Student: The target is a bifunctional nuclease family protein from Halorussus, possibly just one domain, and the binder is a nanobody.

Target sequence: MDADIDAVRVAMTDDGPVPVIVLAPNDEEGVLPIFIGFEEAVSIARGMEAEDIGRPMTHDLTLDLVEELGGRVTRVVVSALEDNTYIADLHVDTPRGEAVVDARPSDSLALAARTNAPVEVEDDVFESGRRDRDEFDQLQDIKEVVDLEP

Starting nanobody: QVQLVESGGGLVQAGGSLRLSCAASGRTSSIQYMGWFRQAQGKEREFVATIILRSSGTYYTNSVKGRFTISRDDATNTVYLQMNSLKPEDTAIYYCAAVVKFRVDAPDPRLNYDYWGQGTQVTVSS

Co-folded model of the target and the binder:
Amino acid sequence: MDADIDAVRVAMTDDGPVPVIVLAPNDEEGVLPIFIGFEEAVSIARGMEAEDIGRPMTHDLTLDLVEELGGRVTRVVVSALEDNTYIADLHVDTPRGEAVVDARPSDSLALAARTNAPVEVEDDVFESGRRDRDEFDQLQDIKEVVDLEP
Amino acid sequence: QVQLVESGGGLVQAGGSLRLSCAASGRTSSIQYMGWFRQAQGKEREFVATIILRSSGTYYTNSVKGRFTISRDDATNTVYLQMNSLKPEDTAIYYCAAVVKFRVDAPDPRLNYDYWGQGTQVTVSS
């Protein structure tokens, strides 16, 4: 199913803050939360804001290399949950045809945010991991709690 | 592989201040978060504050916001907790803790602190 990166927020737990990507399917109630680290959260949020950071971070360099080699990120699919860890398929159109790369959702979504590539979630992944939107809508946005600049 | 040593605890009057220190040694370049927890007698350990070492982002439990400040000294691999306007309810053993391996792309918000100090007692008298 098609989804948007709704927000990157910070959940406060009994053991401290944990960033979360909130994926919102277009035609479904509920969200898919994906819990990540702060470095990953900052990279995704920078991509969503299209901010000029001066020097490339890893995800900026990754896209520069893909583009210099004639490739284009075409879509990201959150495709499975294995060993309590989400997995994504990163689709890249290349001069030699489509490549599909197994990747972390956090890395793939950082690239999707920068390129506006479509984001998808497999139906069974969404059904098994879906949560109520209300659990996340009141959390602070990552931009309010960390500085996105290097 | 990482060792954490707290210092700076003691007895202080209500309204007073203390500064706790946590010196890290060993494989310190692998540390992602350093934080402070506290445990009062007869209660569960609770989160106090954390600092994200790469971004210097800081977080506090609500009961200490505006009174406590977490900071770091890059030169000495030391994290500090400045505690101002201390109250009797701040009395606890304070533990330094570190996250080295961060779980990413998880379905749940579990944050695991891999390393802990031995703790330092803070007692706030009325």

Numbering each chain sequentially, where is the site?

Tutor: The binder's CDR3 runs along target F35 and Y86, CDR2 meets target P17 and F38, and the framework touches the target's D15 loop. Structures and outcomes here are all computed, so stronger or weaker reflects a prediction, never a measurement.

Student: The first trial makes R54→S, A106→R and Y113→H in the binder. R54 forms a salt bridge with target E39, A106 pairs backbones with target F35, and Y113 hydrogen-bonds to target D15. What happens?

Tutor: Predicted binding is stronger, and all three carry forward. S54 has no lasting contact, R106 keeps the backbone pairing, and H113 rests on D15 without the hydrogen bond. These contacts don't explain the gain.

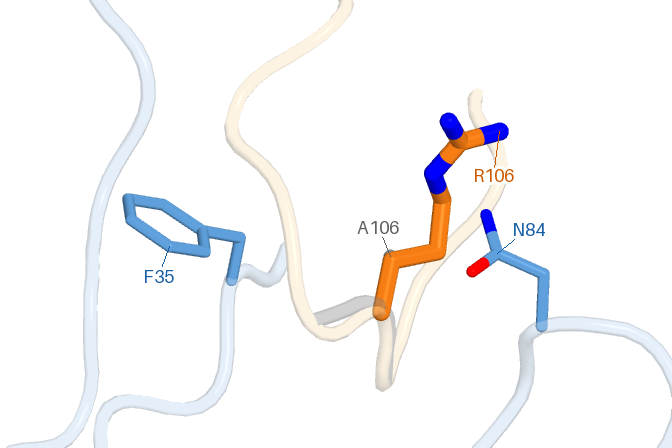
A106→R near target F35 and N84, with the old side chain gray, the new one orange and target residues blue. Only one of the repeated predictions is pictured each time, with dashes for its possible hydrogen bonds; some don't hold up in repeat predictions, and the text doesn't count them.

Student: Next come I52→Y and D105→W. Binder I52 lies against target F38, while D105 pairs backbones with target F35 and Y86 and hydrogen-bonds to target S106.

Tutor: This ranks far lower than the best design so far, with no reliable binding arrangement. Either bulky ring might crowd the interface.

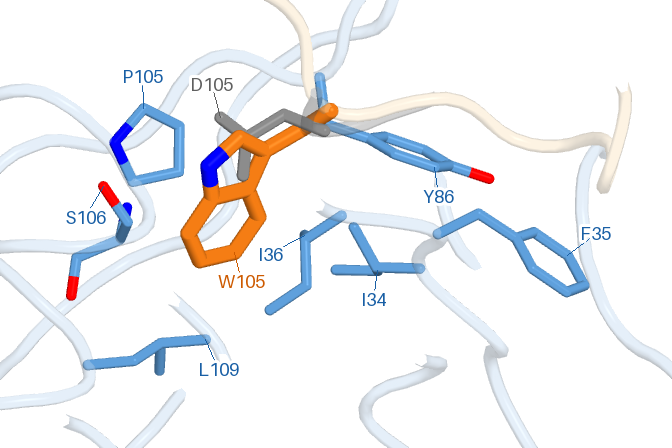
D105→W amid target F35, Y86, P105 and S106.

Student: What about D108→E alone? The binder's aspartate hydrogen-bonds to target N84.

Tutor: Predicted binding is essentially unchanged, so D108 stays. Glutamate keeps that bond, and binder R106 also reaches N84. The extra length seems tolerated.

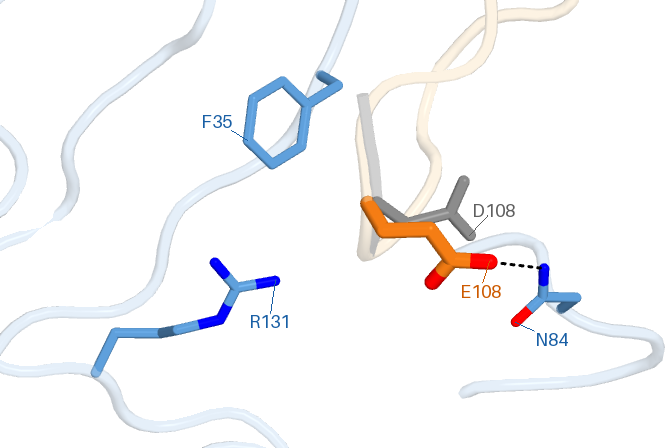
D108→E near target F35, N84 and R131.

Student: Suppose D108→T gives up that aspartate, alongside V104→F, whose valine touches target I36 and R104?

Tutor: That is a predicted loss. Binder F104 contacts target I36 and G37 but leaves target R104, and T108 only grazes target F35 and N84. The missing hydrogen bond or the larger ring could be responsible.

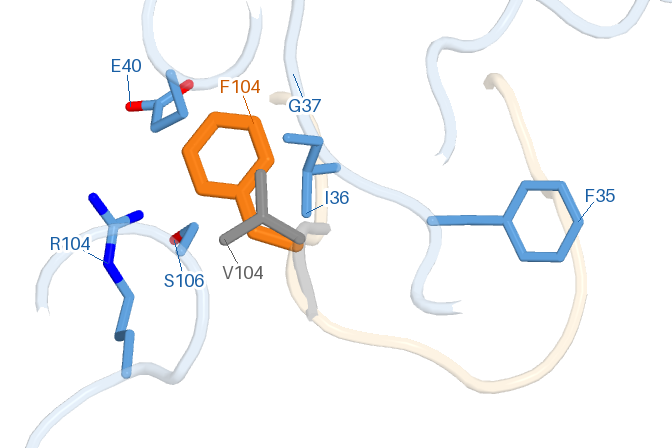
V104→F near target I36, G37 and R104.

Student: How do I52→V, R106→Q and D108→P fare? The old residues meet target F38, F35 and N84, respectively.

Tutor: Predicted binding is much weaker, and the placement becomes uncertain. Proline restricts the backbone and cannot replace aspartate's hydrogen bond, making it a suspect, but this trial cannot separate the three.

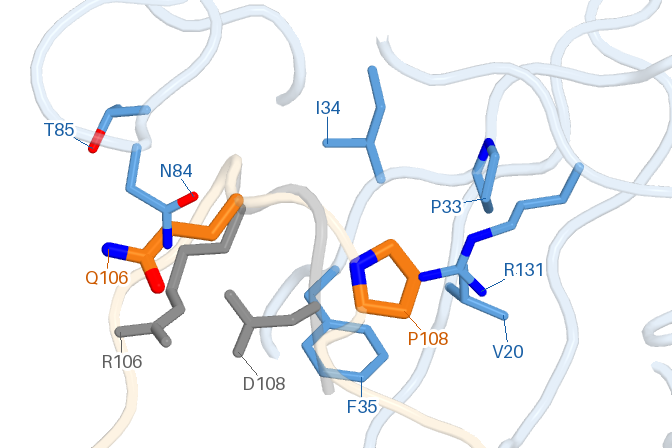
R106→Q and D108→P near target F35, N84 and R131.

Student: I52→V, at target F38, now joins Y59→G and V104→D. Binder Y59 covers target V10, M12, P17 and V145, and V104 touches target I36 and R104.

Tutor: The combination ranks lower. V52 still meets F38, but G59 merely brushes M12 and P17. Binder D104 bonds to target G37's backbone and forms a salt bridge with target R104, yet sits near the like charge of target E40. Lost packing and repulsion may outweigh the new bonds.

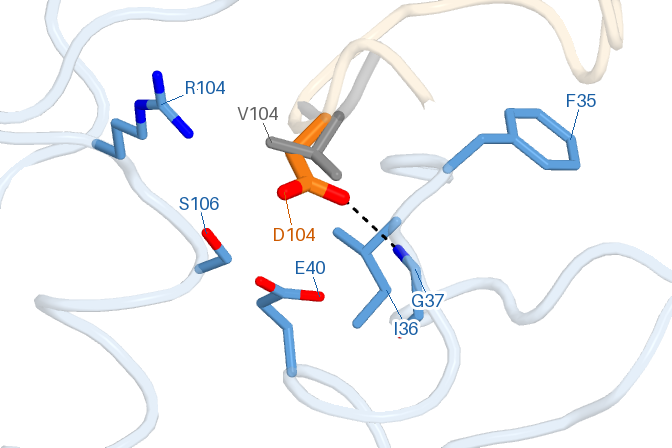
V104→D near target G37, E40 and R104.

Student: And S55→G, S56→G and F102→Y? Binder S55 grazes target V146, S56 has no stable partner, and F102 lies on target V18, I36 and G37.

Tutor: Predicted binding weakens. Y102 adds hydrogen bonds to the backbone of I36 and G37 but loses V18, and binder F47 leaves target D15. The glycines make little contact and may loosen CDR2.

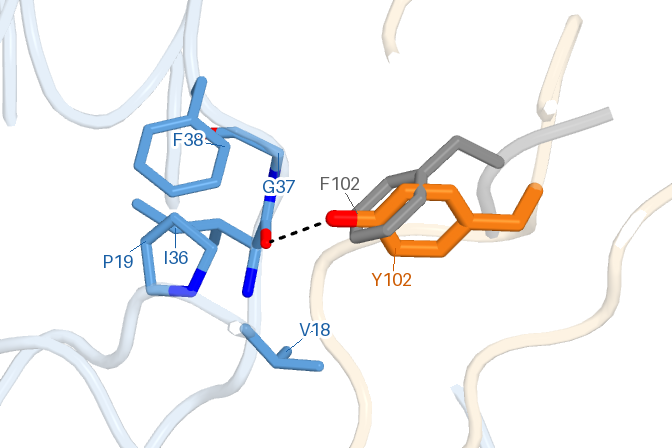
F102→Y near target V18, I36 and G37.

Student: Then Y33→F, I52→L and D105→A. The first two residues touch target F38, and D105 bonds to target F35, Y86 and S106.

Tutor: A predicted loss follows. F33 and L52 keep F38, but of D105's hydrogen bonds, A105 retains only the one to Y86. That loss plausibly contributes, despite a new salt bridge from binder R103 to target E40.

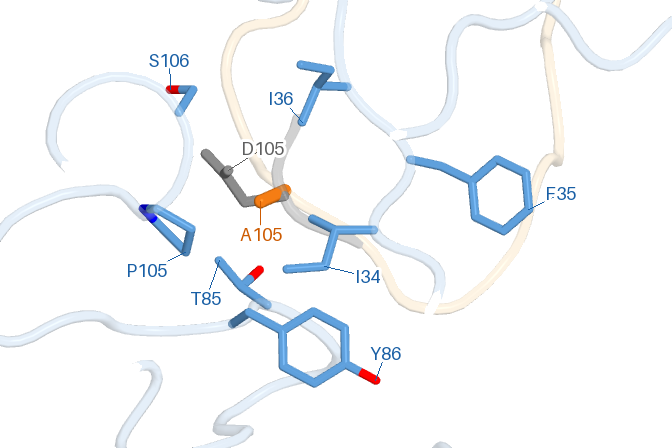
D105→A amid target F35, Y86 and S106.

Student: What if D105→W replaces that same aspartate, along with P109→S? The proline sits against target T13, V18 and F35.

Tutor: The design ranks much lower. W105 keeps the backbone pairing and packs broadly but loses the hydrogen bonds to target S106, while S109 retains only F35. Both variants with W105 fare badly, suggesting a small polar group suits this spot, though neither isolates it.

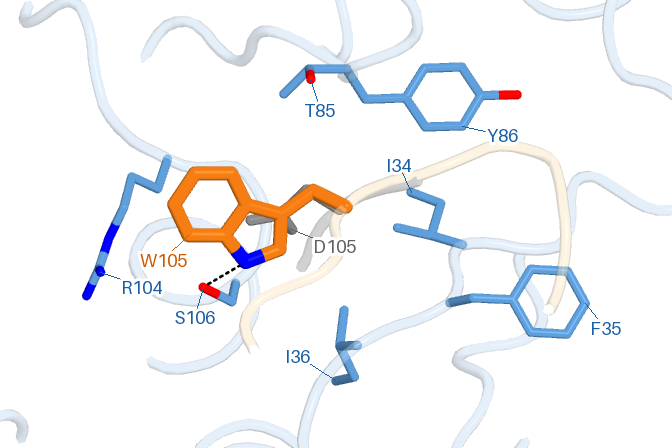
D105→W near target I36, T85, R104 and S106.

Student: S54→Y changes a binder residue with no lasting contact. Where does it rank?

Tutor: Lower, although tyrosine reaches target E39 and V42. Serine leads the tyrosine variant here and belongs to the trio that outranks the start, so perhaps a large side chain costs more than its contacts repay.

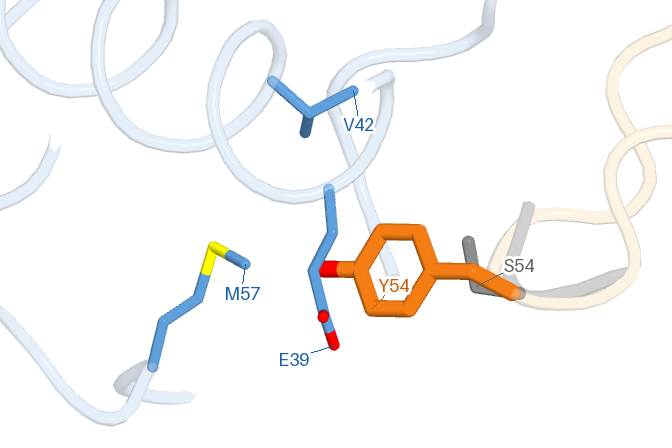
S54→Y near target E39 and V42.

Student: What does F102→P do, replacing the ring that lies on target V18, I36 and G37?

Tutor: It brings a predicted gain and joins the best design so far. P102 has no persistent target contact, but binder D105 gains a salt bridge with target R104. Proline may shape CDR3 in a way that positions its neighbors better.

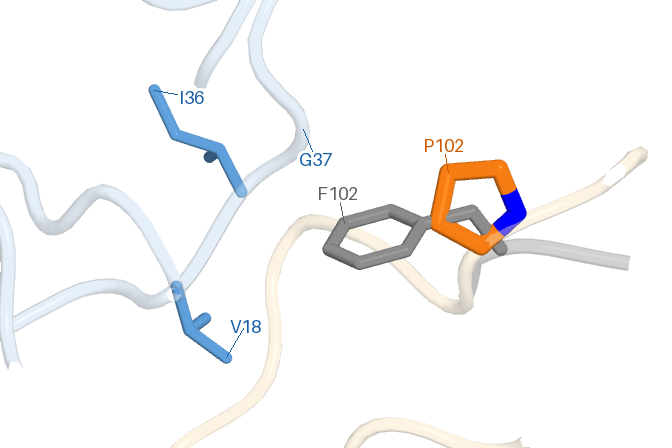
F102→P near target V18, I36 and G37.

Student: Now Y33→F, Y59→D and R106→N. Binder Y33 touches target F38 and bonds to target P17's backbone, Y59 covers target V10, M12, P17, F38 and V145, and R106 pairs with target F35.

Tutor: The predicted loss is large, with no dependable placement. Phenylalanine lacks Y33's hydroxyl, and aspartate would bring charge to a hydrophobic patch, but the blame can't be divided here.

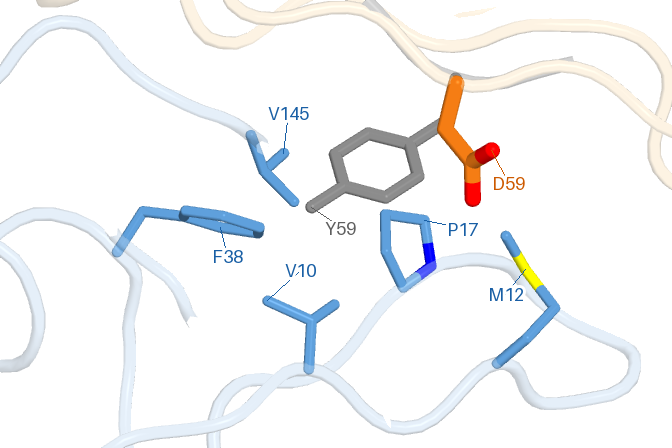
Y59→D laid onto the earlier design's pose, near target V10, M12, P17, F38 and V145.

Student: And Y59→D by itself, on that same patch?

Tutor: Predicted binding is far weaker. D59 touches only target M12, and binder Y33 loses its hold on target P17. This mutation alone suffices for a large loss, probably because a short acid cannot cover a nonpolar surface.

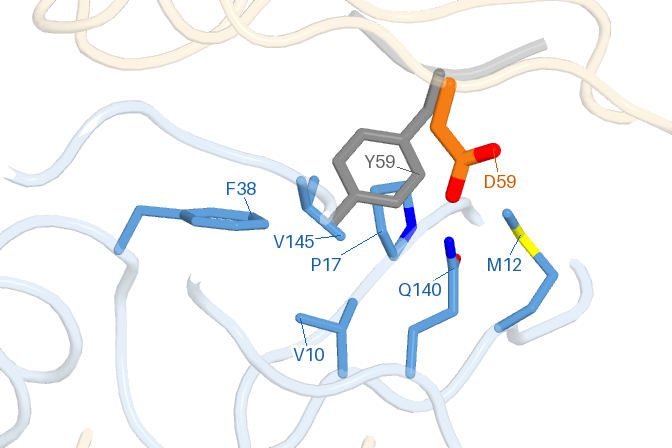
Y59→D near target V10, M12, P17, F38 and V145.

Student: How about D108→P alone, replacing the residue bonded to target N84?

Tutor: It ranks far lower, and the model finds no convincing arrangement. Proline probably distorts this stretch of CDR3 besides removing the bond, which could also explain the earlier trio containing it.

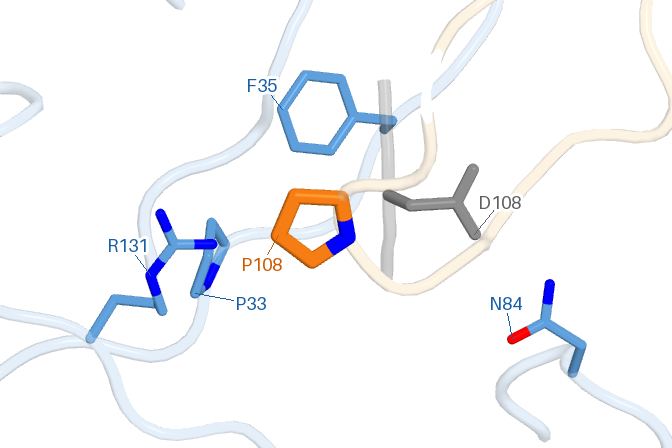
D108→P near target F35, N84 and R131.

Student: What about R106→V with D108→E? Binder R106 pairs backbones with target F35, and D108 bonds to target N84.

Tutor: Predicted binding strengthens, and both are kept. V106 preserves the pairing and adds packing against F35, E108 trades N84 for a salt bridge with target R131, and binder P109 gains contact with target V18. Valine suits strand-like backbones, and removing arginine may free glutamate to reach R131. Since D108→E alone is neutral in the earlier design, the pair may work together.

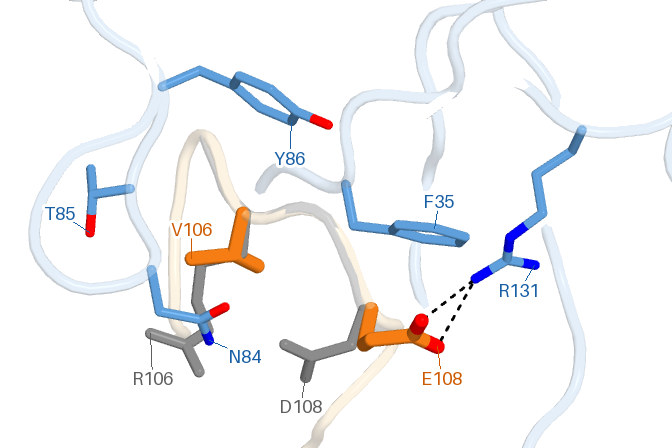
R106→V and D108→E near target F35, N84 and R131.

Student: Which design is best overall?

Tutor: That one, which carries R54→S, F102→P, A106→V, D108→E and Y113→H relative to the start. It ranks far higher than the start, with a confidently predicted interface.

Final nanobody: QVQLVESGGGLVQAGGSLRLSCAASGRTSSIQYMGWFRQAQGKEREFVATIILSSSGTYYTNSVKGRFTISRDDATNTVYLQMNSLKPEDTAIYYCAAVVKPRVDVPEPRLNHDYWGQGTQVTVSS

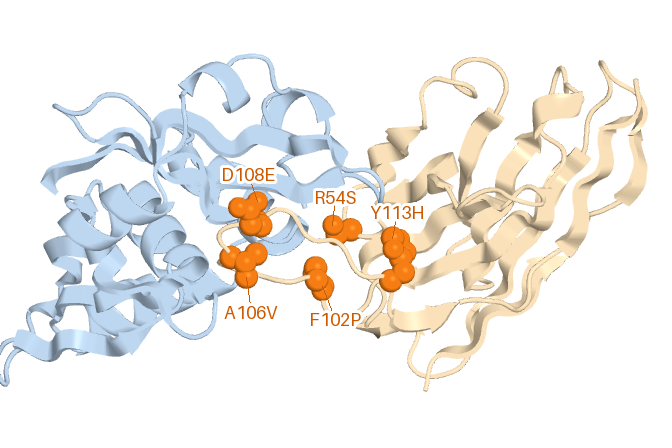
The final complex, with the target pale blue, the binder pale orange and side chains that differ from the start as orange spheres.

Student: So what does this target want from a binder?

Tutor: The predictions favor an aromatic at binder position 59 over the target's hydrophobic V10, M12, P17, F38 and V145, with binder Y33 and I52 nearby. In CDR3, they favor backbone pairing with target F35 and Y86, aspartate at 105 for target S106 and R104, valine at 106 against F35, and an acid at 108, where glutamate can reach target R131. Binder V104, P107, P109 and L111 supply nonpolar packing, while proline at 102 and serine at 54 do well without steady contact.

The clearest things to avoid in the binder are aspartate at 59, proline at 108 and, less severely, tyrosine at 54. Tryptophan or alanine at 105 and phenylalanine or aspartate at 104 also look unfavorable, though they appear only alongside other mutations.